# Editing a Minibinder Against a Uracil-DNA Glycosylase-Like Protein

The surface covered by this binder consisted of a helix, the loop that followed it and several neighbouring strands, where aromatic side chains lay among charged and polar ones. It belonged to a uracil-DNA glycosylase-like domain-containing protein from Bacillota. All structures and binding effects described here are model predictions, not experimental findings.

Target sequence: MCEDSYISAKIKIVYILKEVNDIDGGNWDLREFIRNGARANTWNNITRWTLGIINIDKELCWDEIENITIEQRKKYLKSICVINLKKTPGDYVCNENELCRIAKEDKLYLKKQISLYDPDLIICCGTSDIYHSIFNEPVEWKRTNRGIWYYEYKKDKYLISYLHPEARVRDNLLFYGLIDAIKEIKGIEK

Starting binder sequence: MTDAERIRSLLRSLKKYGPDDPFIRSQLKAQFRRSGMSREEILKEAESFGDPKVVQAVKELLEELS

Modelled complex:
């Protein structure tokens, strides 16, 4: 909902997604999605992930986050940034080559967005190959003991290659897989 | 960072994690598609890296893209 909520957030998170279906001519506004409650499946998972990351020092049981309310979606989604790598609105499944062309054409815009947001975590949701190929950052890919790929793109700031929130994986596995990876990356005891 | 430097960085990762690693191979393919380097320039970078298994992996990836 608000850039002020992002700026004041305890931890600044940017999610890098592929195309969001938007039939309004490519105008995509996270604030409007938040006001309207956002699509349940995708945004429930982004909300869970954000809630878990903000509360990374706590042991969260699945019962506590299994049911995400509209109020929780509104609360947590206003404090994050979502970047869509495709500008063109699409009712169609976008092939990988099309996304690569669009992201390449938007290179300077994406660099400006990331610089402005200055995130503590960049979570590439099935998008890390495209993201890495367009940004001029020092990169040595690392892998957690449980097989999650990441790198430190600035001191104490990380990019994580992860699954899309609509991946065909159970929602609890998606959640705990990401939280466990972040705990290892940041050196947090479980 | 130049296109060649990004490719070399990925080649180091490929050597470290294995020439068959599907994640690093996917990263390399994306880089090859977006690079301004020719196939010949990419092969030259792989050959100068000096690991035959890595060179073979690059050849396979370039074949997949042609």
């Amino acid at each position: 909902m608000c850039e002020d909520s992002y700026i004041s957030a305890k931890i600044k998170i940017v999610y890098i997604l592929k195309e969001v279906n938007d039939i309004d001519g490519g105008n995509w506004d996270l604030r409007e999605f938040i006001r309207n409650g956002a699509r349940a499946n995708t945004w429930n998972n982004i909300t869970r992930w954000t809630l878990g990351i903000i509360n990374i020092d706590k042991e969260l049981c699945w019962d506590e986050i299994e049911n995400i309310t509209i109020e929780q979606r509104k609360k947590y989604l206003k404090s994050i940034c979502v970047i869509n790598l495709k500008k063109t609105p699409g009712d169609y499944v976008c092939n990988e080559n099309e996304l690569c062309r669009i992201a390449k054409e938007d290179k300077l815009y994406l660099k400006k967005q990331i610089s402005l947001y200055d995130p503590d975590l960049i979570i590439c949701c099935g998008t890390s190959d495209i993201y890495h190929s367009i940004f001029n950052e020092p990169v040595e890919w690392k892998r957690t003991n449980r097989g999650i790929w990441y790198y430190e793109y600035k001191k104490d700031k990380y990019l994580i290659s992860y699954l899309h929130p609509e991946a065909r994986v159970r929602d609890n596995l998606l959640f705990y897989g990401l939280i466990d990876a972040i705990k290892e990356i940041k050196g947090i005891e479980k | 960072m130049t296109d060649a430097e990004r490719i070399r960085s990925l080649l180091r990762s490929l050597k470290k994690y294995g020439p068959d690693d599907p994640f690093i191979r996917s990263q390399l393919k994306a880089q090859f598609r977006r690079s301004g380097m020719s196939r010949e320039e990419i092969l030259k970078e792989a050959e100068s890296f000096g690991d035959p298994k890595v060179v073979q992996a690059v050849k396979e990836l370039l074949e997949e893209l042609s």

The binder had 66 residues, so every residue below with a higher number belongs to the target, and the rest to the binder. At the start, its first helix ran from the target's loop toward Arg143 and Trp149. Its second helix placed Phe23 and Ile24 against Trp141 and Trp149, and Gln27 beside Ser128 and Asp129. Each candidate was compared with its parent, the best design at that point.

## 1. M1L and D21Y

Carrying M1L and D21Y, the binder was predicted to bind far worse than its parent, and both edits were dropped. Met1 had touched Pro138 and made a backbone hydrogen bond to Asn136, while Asp21, in the loop between the first two helices, had rested against Trp149. The candidate could not be placed reliably on the target, so its contacts could not explain the loss.

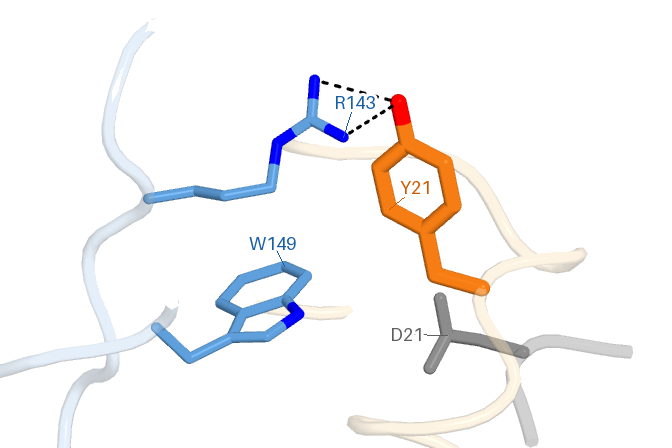
D21Y near target Arg143 and Trp149, with the old side chain in gray, the new one in orange and target residues in blue. Each close-up shows one of several predicted models, with close polar atoms joined by dashes; a bond that most other predictions lack is treated as absent in the text.

## 2. Q27K

Against the parent, Q27K likely won on predicted binding. Gln27 had hydrogen-bonded to Ser128 and lain against Asp129 and Trp141. Lysine preserved these contacts and added a salt bridge to Asp129. Its long hydrocarbon stem and positive tip plausibly suited a site with an aromatic ring beside an acid, although hydrogen bonds elsewhere also shifted. This candidate became the parent.

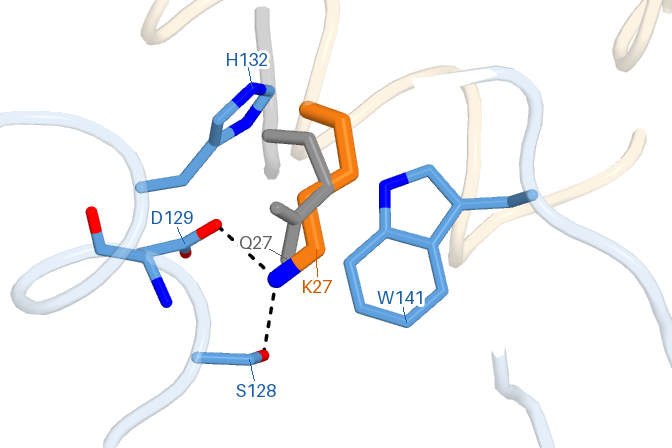
Q27K among target Ser128, Asp129, His132 and Trp141.

## 3. M1Q and K27M

For the M1Q and K27M variant, the modelled interface bound far worse, and the parent stood. Gln1 still touched Pro138 and also reached Glu137. Met27 fitted against Ser128, Asp129, His132 and Trp141, but lacked the lysine's hydrogen bond and salt bridge. Nonpolar contact was probably a poor substitute, though the edit at position 1 may have contributed.

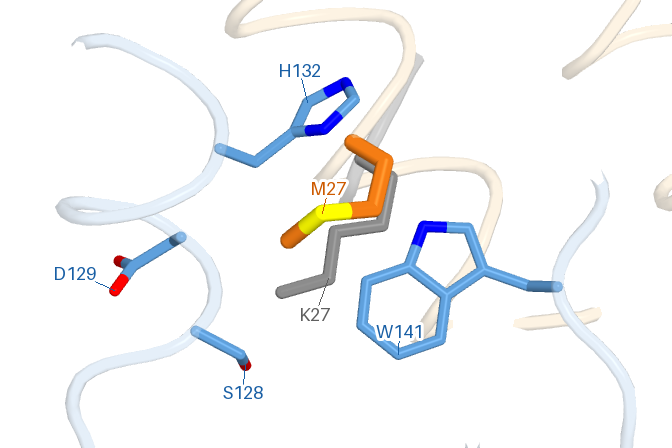
K27M beside target Ser128, Asp129, His132 and Trp141.

## 4. M1S and A30Q

The M1S and A30Q mutant looked like an improvement in the predictions. Ser1 gave up the methionine's contact with Pro138. On the second helix, Ala30 had made no lasting contact in the parent, whereas the longer glutamine reached Asp129 and hydrogen-bonded to its backbone. That bond offered a reasonable explanation, but the edits were not tested separately. Both were carried forward.

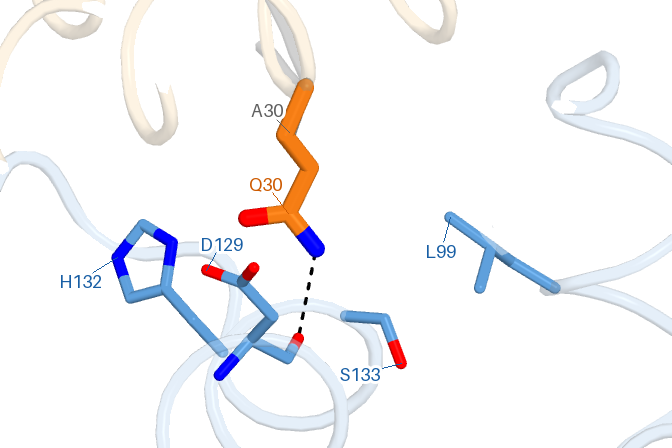
A30Q with target Leu99, Asp129, His132 and Ser133.

## 5. S9D

With S9D, the binder was expected to bind far worse than the parent. Ser9, on the first helix, had sat against Pro138 and Val139. Aspartate kept those neighbours but brought a negative charge close to Glu140. Repulsion between the two acids was the likeliest cause, and the edit was discarded.

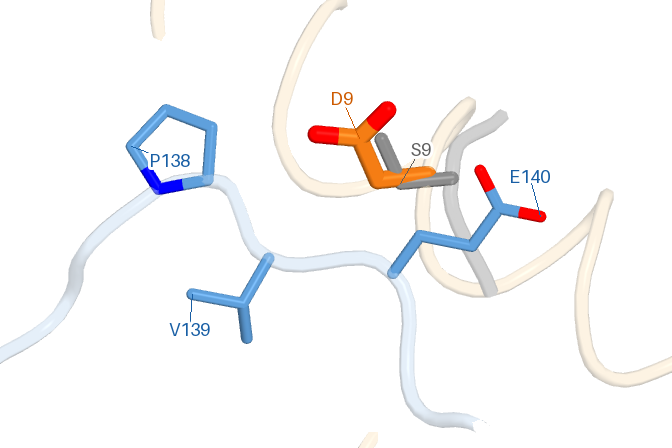
S9D next to target Pro138, Val139 and Glu140.

## 6. S13N

Compared with the parent, S13N likely tied on computed binding. Ser13, a turn further along the first helix, had touched Trp141 and hydrogen-bonded to its backbone. Asparagine did the same and also met Glu140. Either small polar residue apparently served this purpose, and the parent remained unchanged.

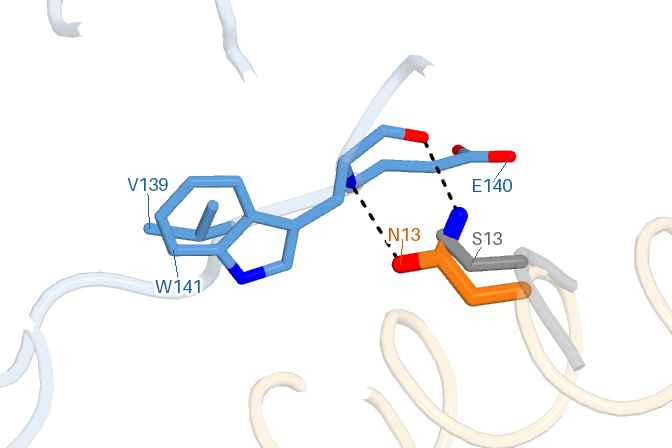
S13N alongside target Val139, Glu140 and Trp141.

## 7. R6N

The interface of the R6N variant was predicted to bind worse. Arg6, early in the first helix, had lain along Asn136 and Pro138, hydrogen-bonding to both the backbone and the side chain of Asn136. The shorter asparagine kept the side-chain bond but lost the backbone one, and binder Arg12 lost its salt bridge to Glu140. Arginine's reach may have helped seat the helix, and it was retained.

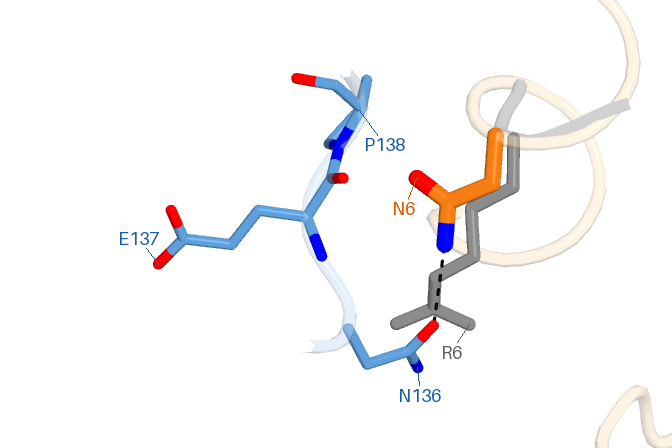
R6N near target Asn136, Glu137 and Pro138.

## 8. S9P, S13N and D21E

The mutant combining S9P, S13N and D21E looked like a step forward in modelled binding. Ser9 had contacted Pro138 and Val139, while proline set its uncharged ring against Val139 and Glu140. Asn13 again kept the bond to the Trp141 backbone and touched Glu140. Glu21, like the parent's aspartate, formed a salt bridge with Arg143 and leaned on Trp149.

Because S13N alone had tied, the gain probably involved the other edits or the combination, but these modest contact changes did not explain it. All three edits passed into the new parent.

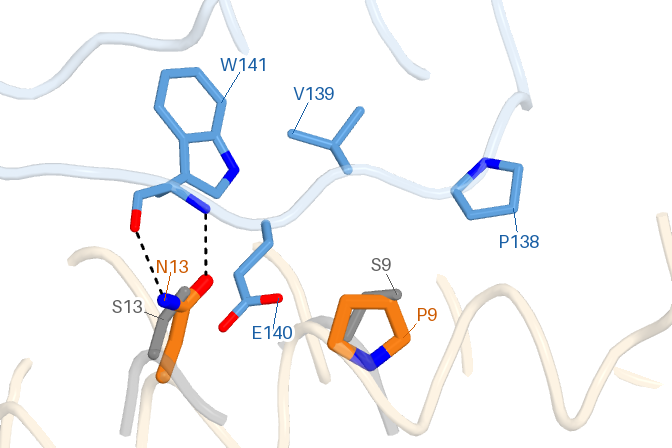
S9P and S13N along target Pro138, Val139, Glu140 and Trp141.

## 9. P9A, N13S and Q30M

Carrying P9A, N13S and Q30M, the binder was computed to bind worse than the parent. Ala9 kept the proline's neighbours and added Pro138, while Ser13 held on to Trp141 but no longer touched Glu140. Met30 stayed against Asp129 without the glutamine's backbone hydrogen bond. The loss could not be assigned to any single edit, and none was kept.

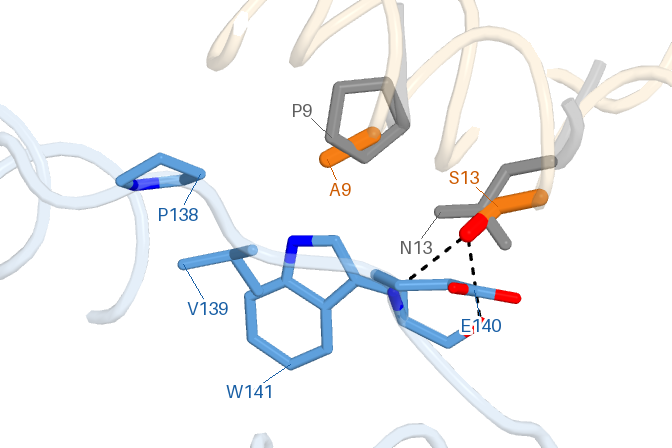
P9A and N13S beside target Pro138, Val139, Glu140 and Trp141.

## 10. R6Y, N13S and Q30M

Against the parent, R6Y, N13S and Q30M together likely lost on predicted binding. Tyr6 spread across Asn136, Glu137 and Pro138 but lacked arginine's bond to the Asn136 backbone. Ser13 again let go of Glu140, and Met30 gained contact with His132 while losing the bond to Asp129. The edits shared with the previous candidate left tyrosine's own effect uncertain. The parent stood.

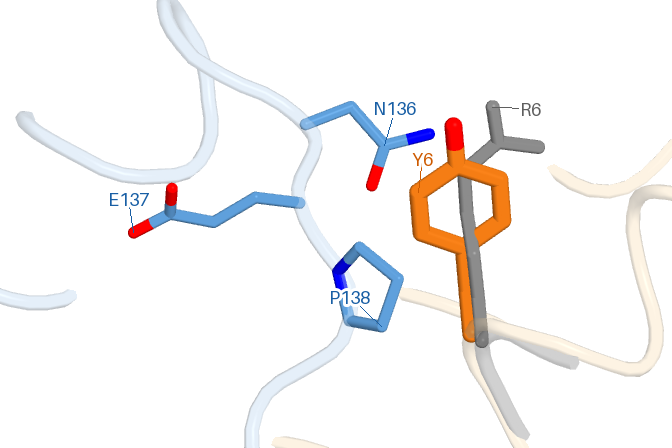
R6Y against target Asn136, Glu137 and Pro138.

## 11. Q30M and F49M

For the Q30M and F49M variant, the modelled interface bound about as well as before, and the edits were not adopted. Met30 left Asp129 for His132 and Ser133. Position 49, on the third helix, made no persistent target contact with either side chain. Unless the edits offset each other, the Gln30 hydrogen bond was replaceable, which suggested that Q30M alone had not caused the two preceding losses.

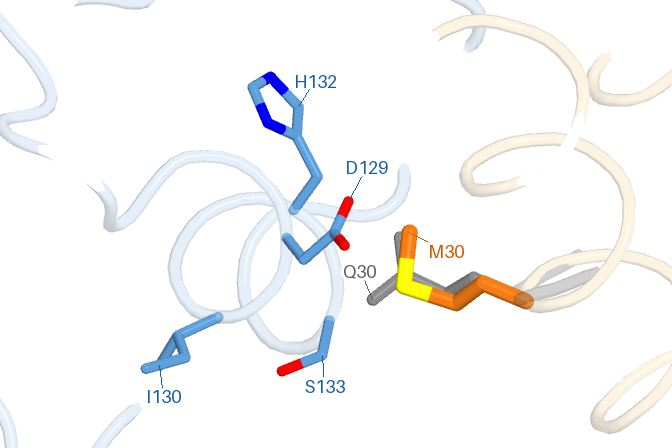
Q30M near target Asp129, Ile130, His132 and Ser133.

## 12. R6H and F23I

The R6H and F23I mutant looked like a large step backward in the predictions and was set aside. His6 preserved the bond to the Asn136 backbone and added one to its side chain. Phe23, however, had spanned Trp141, Trp149 and Ser161, whereas isoleucine reached only Trp149. Losing the broad aromatic ring was therefore the more plausible cause, although it was not isolated.

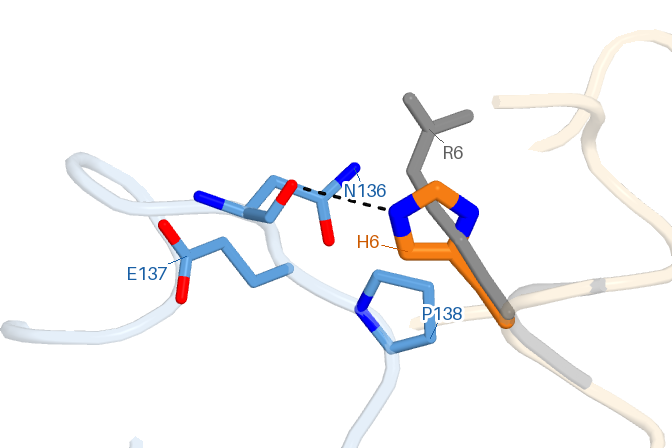
R6H with target Asn136, Glu137 and Pro138.

## 13. E5Q, L10I and Q31M

With E5Q, L10I and Q31M, the binder was expected to bind worse, so the parent remained. On the first helix, position 5 only grazed Pro138 in either form. Leu10 had brushed Val139 and Trp141, while Ile10 settled against His132 and Val139. On the second helix, Met31 exchanged the glutamine's hydrogen bond to Asn136 for contact with His132.

Elsewhere, Ile24 parted from Trp141 and Gln30 lost its bond to the Asp129 backbone. The new nonpolar contacts may have come at the expense of the surrounding fit.

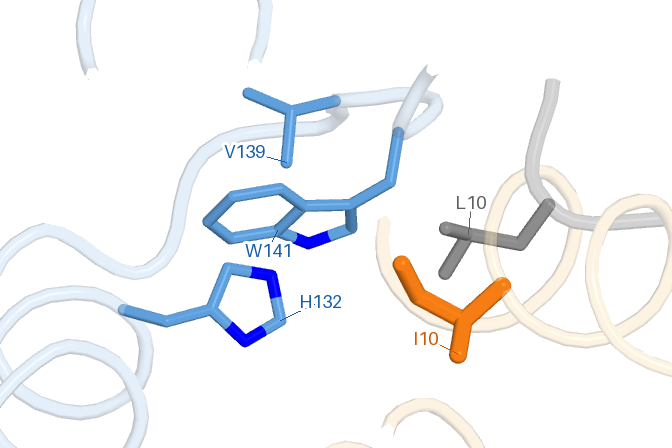
L10I among target His132, Val139 and Trp141.

## 14. E21D and F23G

Relative to the parent, E21D and F23G likely lost heavily on computed binding, and both were rejected. Glu21 had paired with Arg143, and Phe23 had covered both tryptophans, but no dependable bound arrangement emerged for the candidate. Aspartate had formed the same salt bridge in an earlier parent, so suspicion fell on glycine, which removed the ring and also tends to destabilize helices.

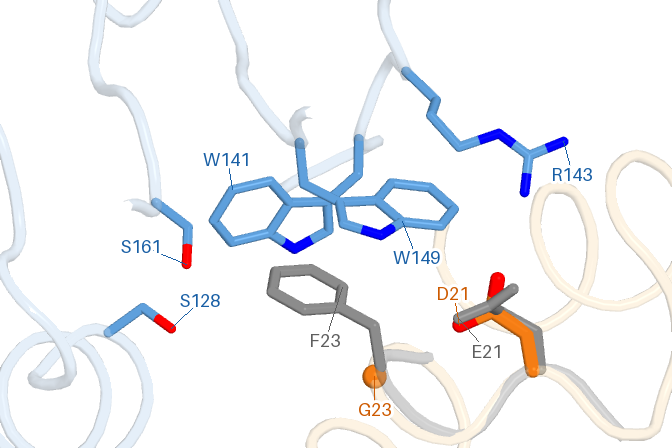
F23G and E21D, overlaid on the parent's pose, with target Ser128, Trp141, Arg143, Trp149 and Ser161.

## 15. P9Q, Y17H and K27R

For the P9Q, Y17H and K27R variant, the interface was predicted to bind far worse. Gln9 shifted from Glu140 toward Pro138. Tyr17, on the first helix, had contacted Arg143 and bonded to its backbone; histidine stayed by Trp149 but instead touched Lys142 and bonded to the Trp141 backbone. Arg27 kept the Ser128 hydrogen bond, yet lost the Asp129 salt bridge and the Trp141 contact.

Positive charge alone thus seemed not to guarantee lysine's interactions. Binder Lys16 also replaced Arg12 as the partner of Glu140. So broad a rearrangement could not be traced to one edit, and none was retained.

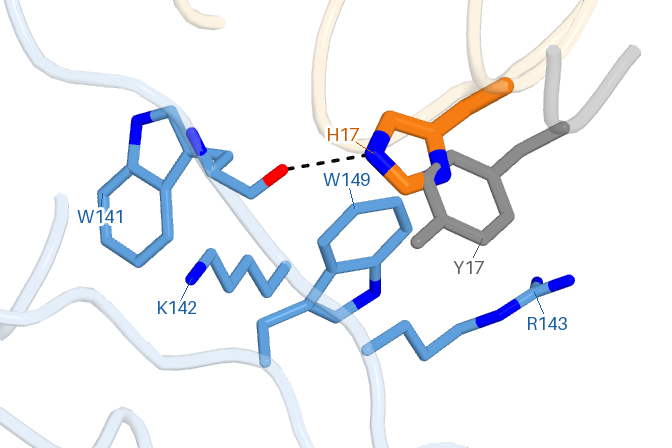
Y17H near target Trp141, Lys142, Arg143 and Trp149.

## 16. I24K

The I24K mutant looked like a severe setback in modelled binding and was discarded. Ile24 had nestled against Trp141 and Trp149, and with lysine there the binder had no trustworthy placement. Burying a charge at this hydrophobic contact was probably costly. Lys27, by contrast, had an acidic partner in Asp129.

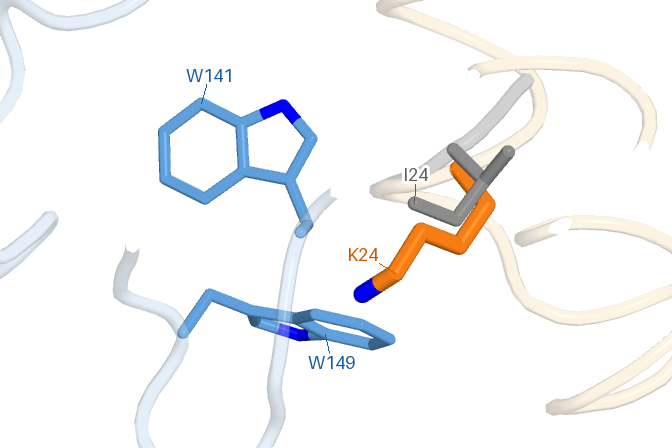
I24K, overlaid on the parent's pose, beside target Trp141 and Trp149.

## What the target wants from a binder

The best design was candidate 8, which carried M1S, S9P, S13N, D21E, Q27K and A30Q. It was predicted to bind far better than the starting design, and its interface was modelled with confidence.

Final binder sequence: STDAERIRPLLRNLKKYGPDEPFIRSKLKQQFRRSGMSREEILKEAESFGDPKVVQAVKELLEELS

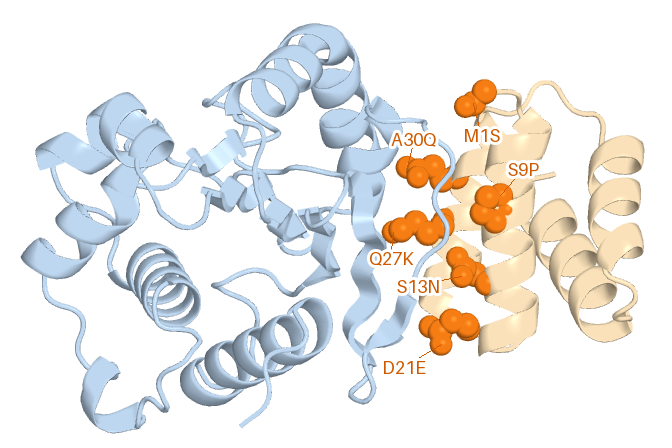
The final complex, with the target in pale blue, the binder in pale orange and side chains that differ from the start as orange spheres.

The predictions favored a hydrophobic centre over target Trp141 and Trp149, built from aromatic Phe23 and aliphatic Ile24 and flanked by Tyr17. Around it they favored complementary charges. Lys27 opposite Asp129 had the clearest support, while Glu21 paired with Arg143 and Arg12 with Glu140.

At the rim, the favored designs had a residue at position 6 that could hydrogen-bond to the Asn136 backbone, a compact uncharged residue at 9, and a small polar residue at 13 for the Trp141 backbone. Glutamine suited position 30, although methionine appeared tolerable.

The predictions argued most directly against an acid at position 9, a lysine at 24 and shortening Arg6 to asparagine. Candidates with several edits also cautioned against removing the ring at 23 or giving up the salt bridge at 27.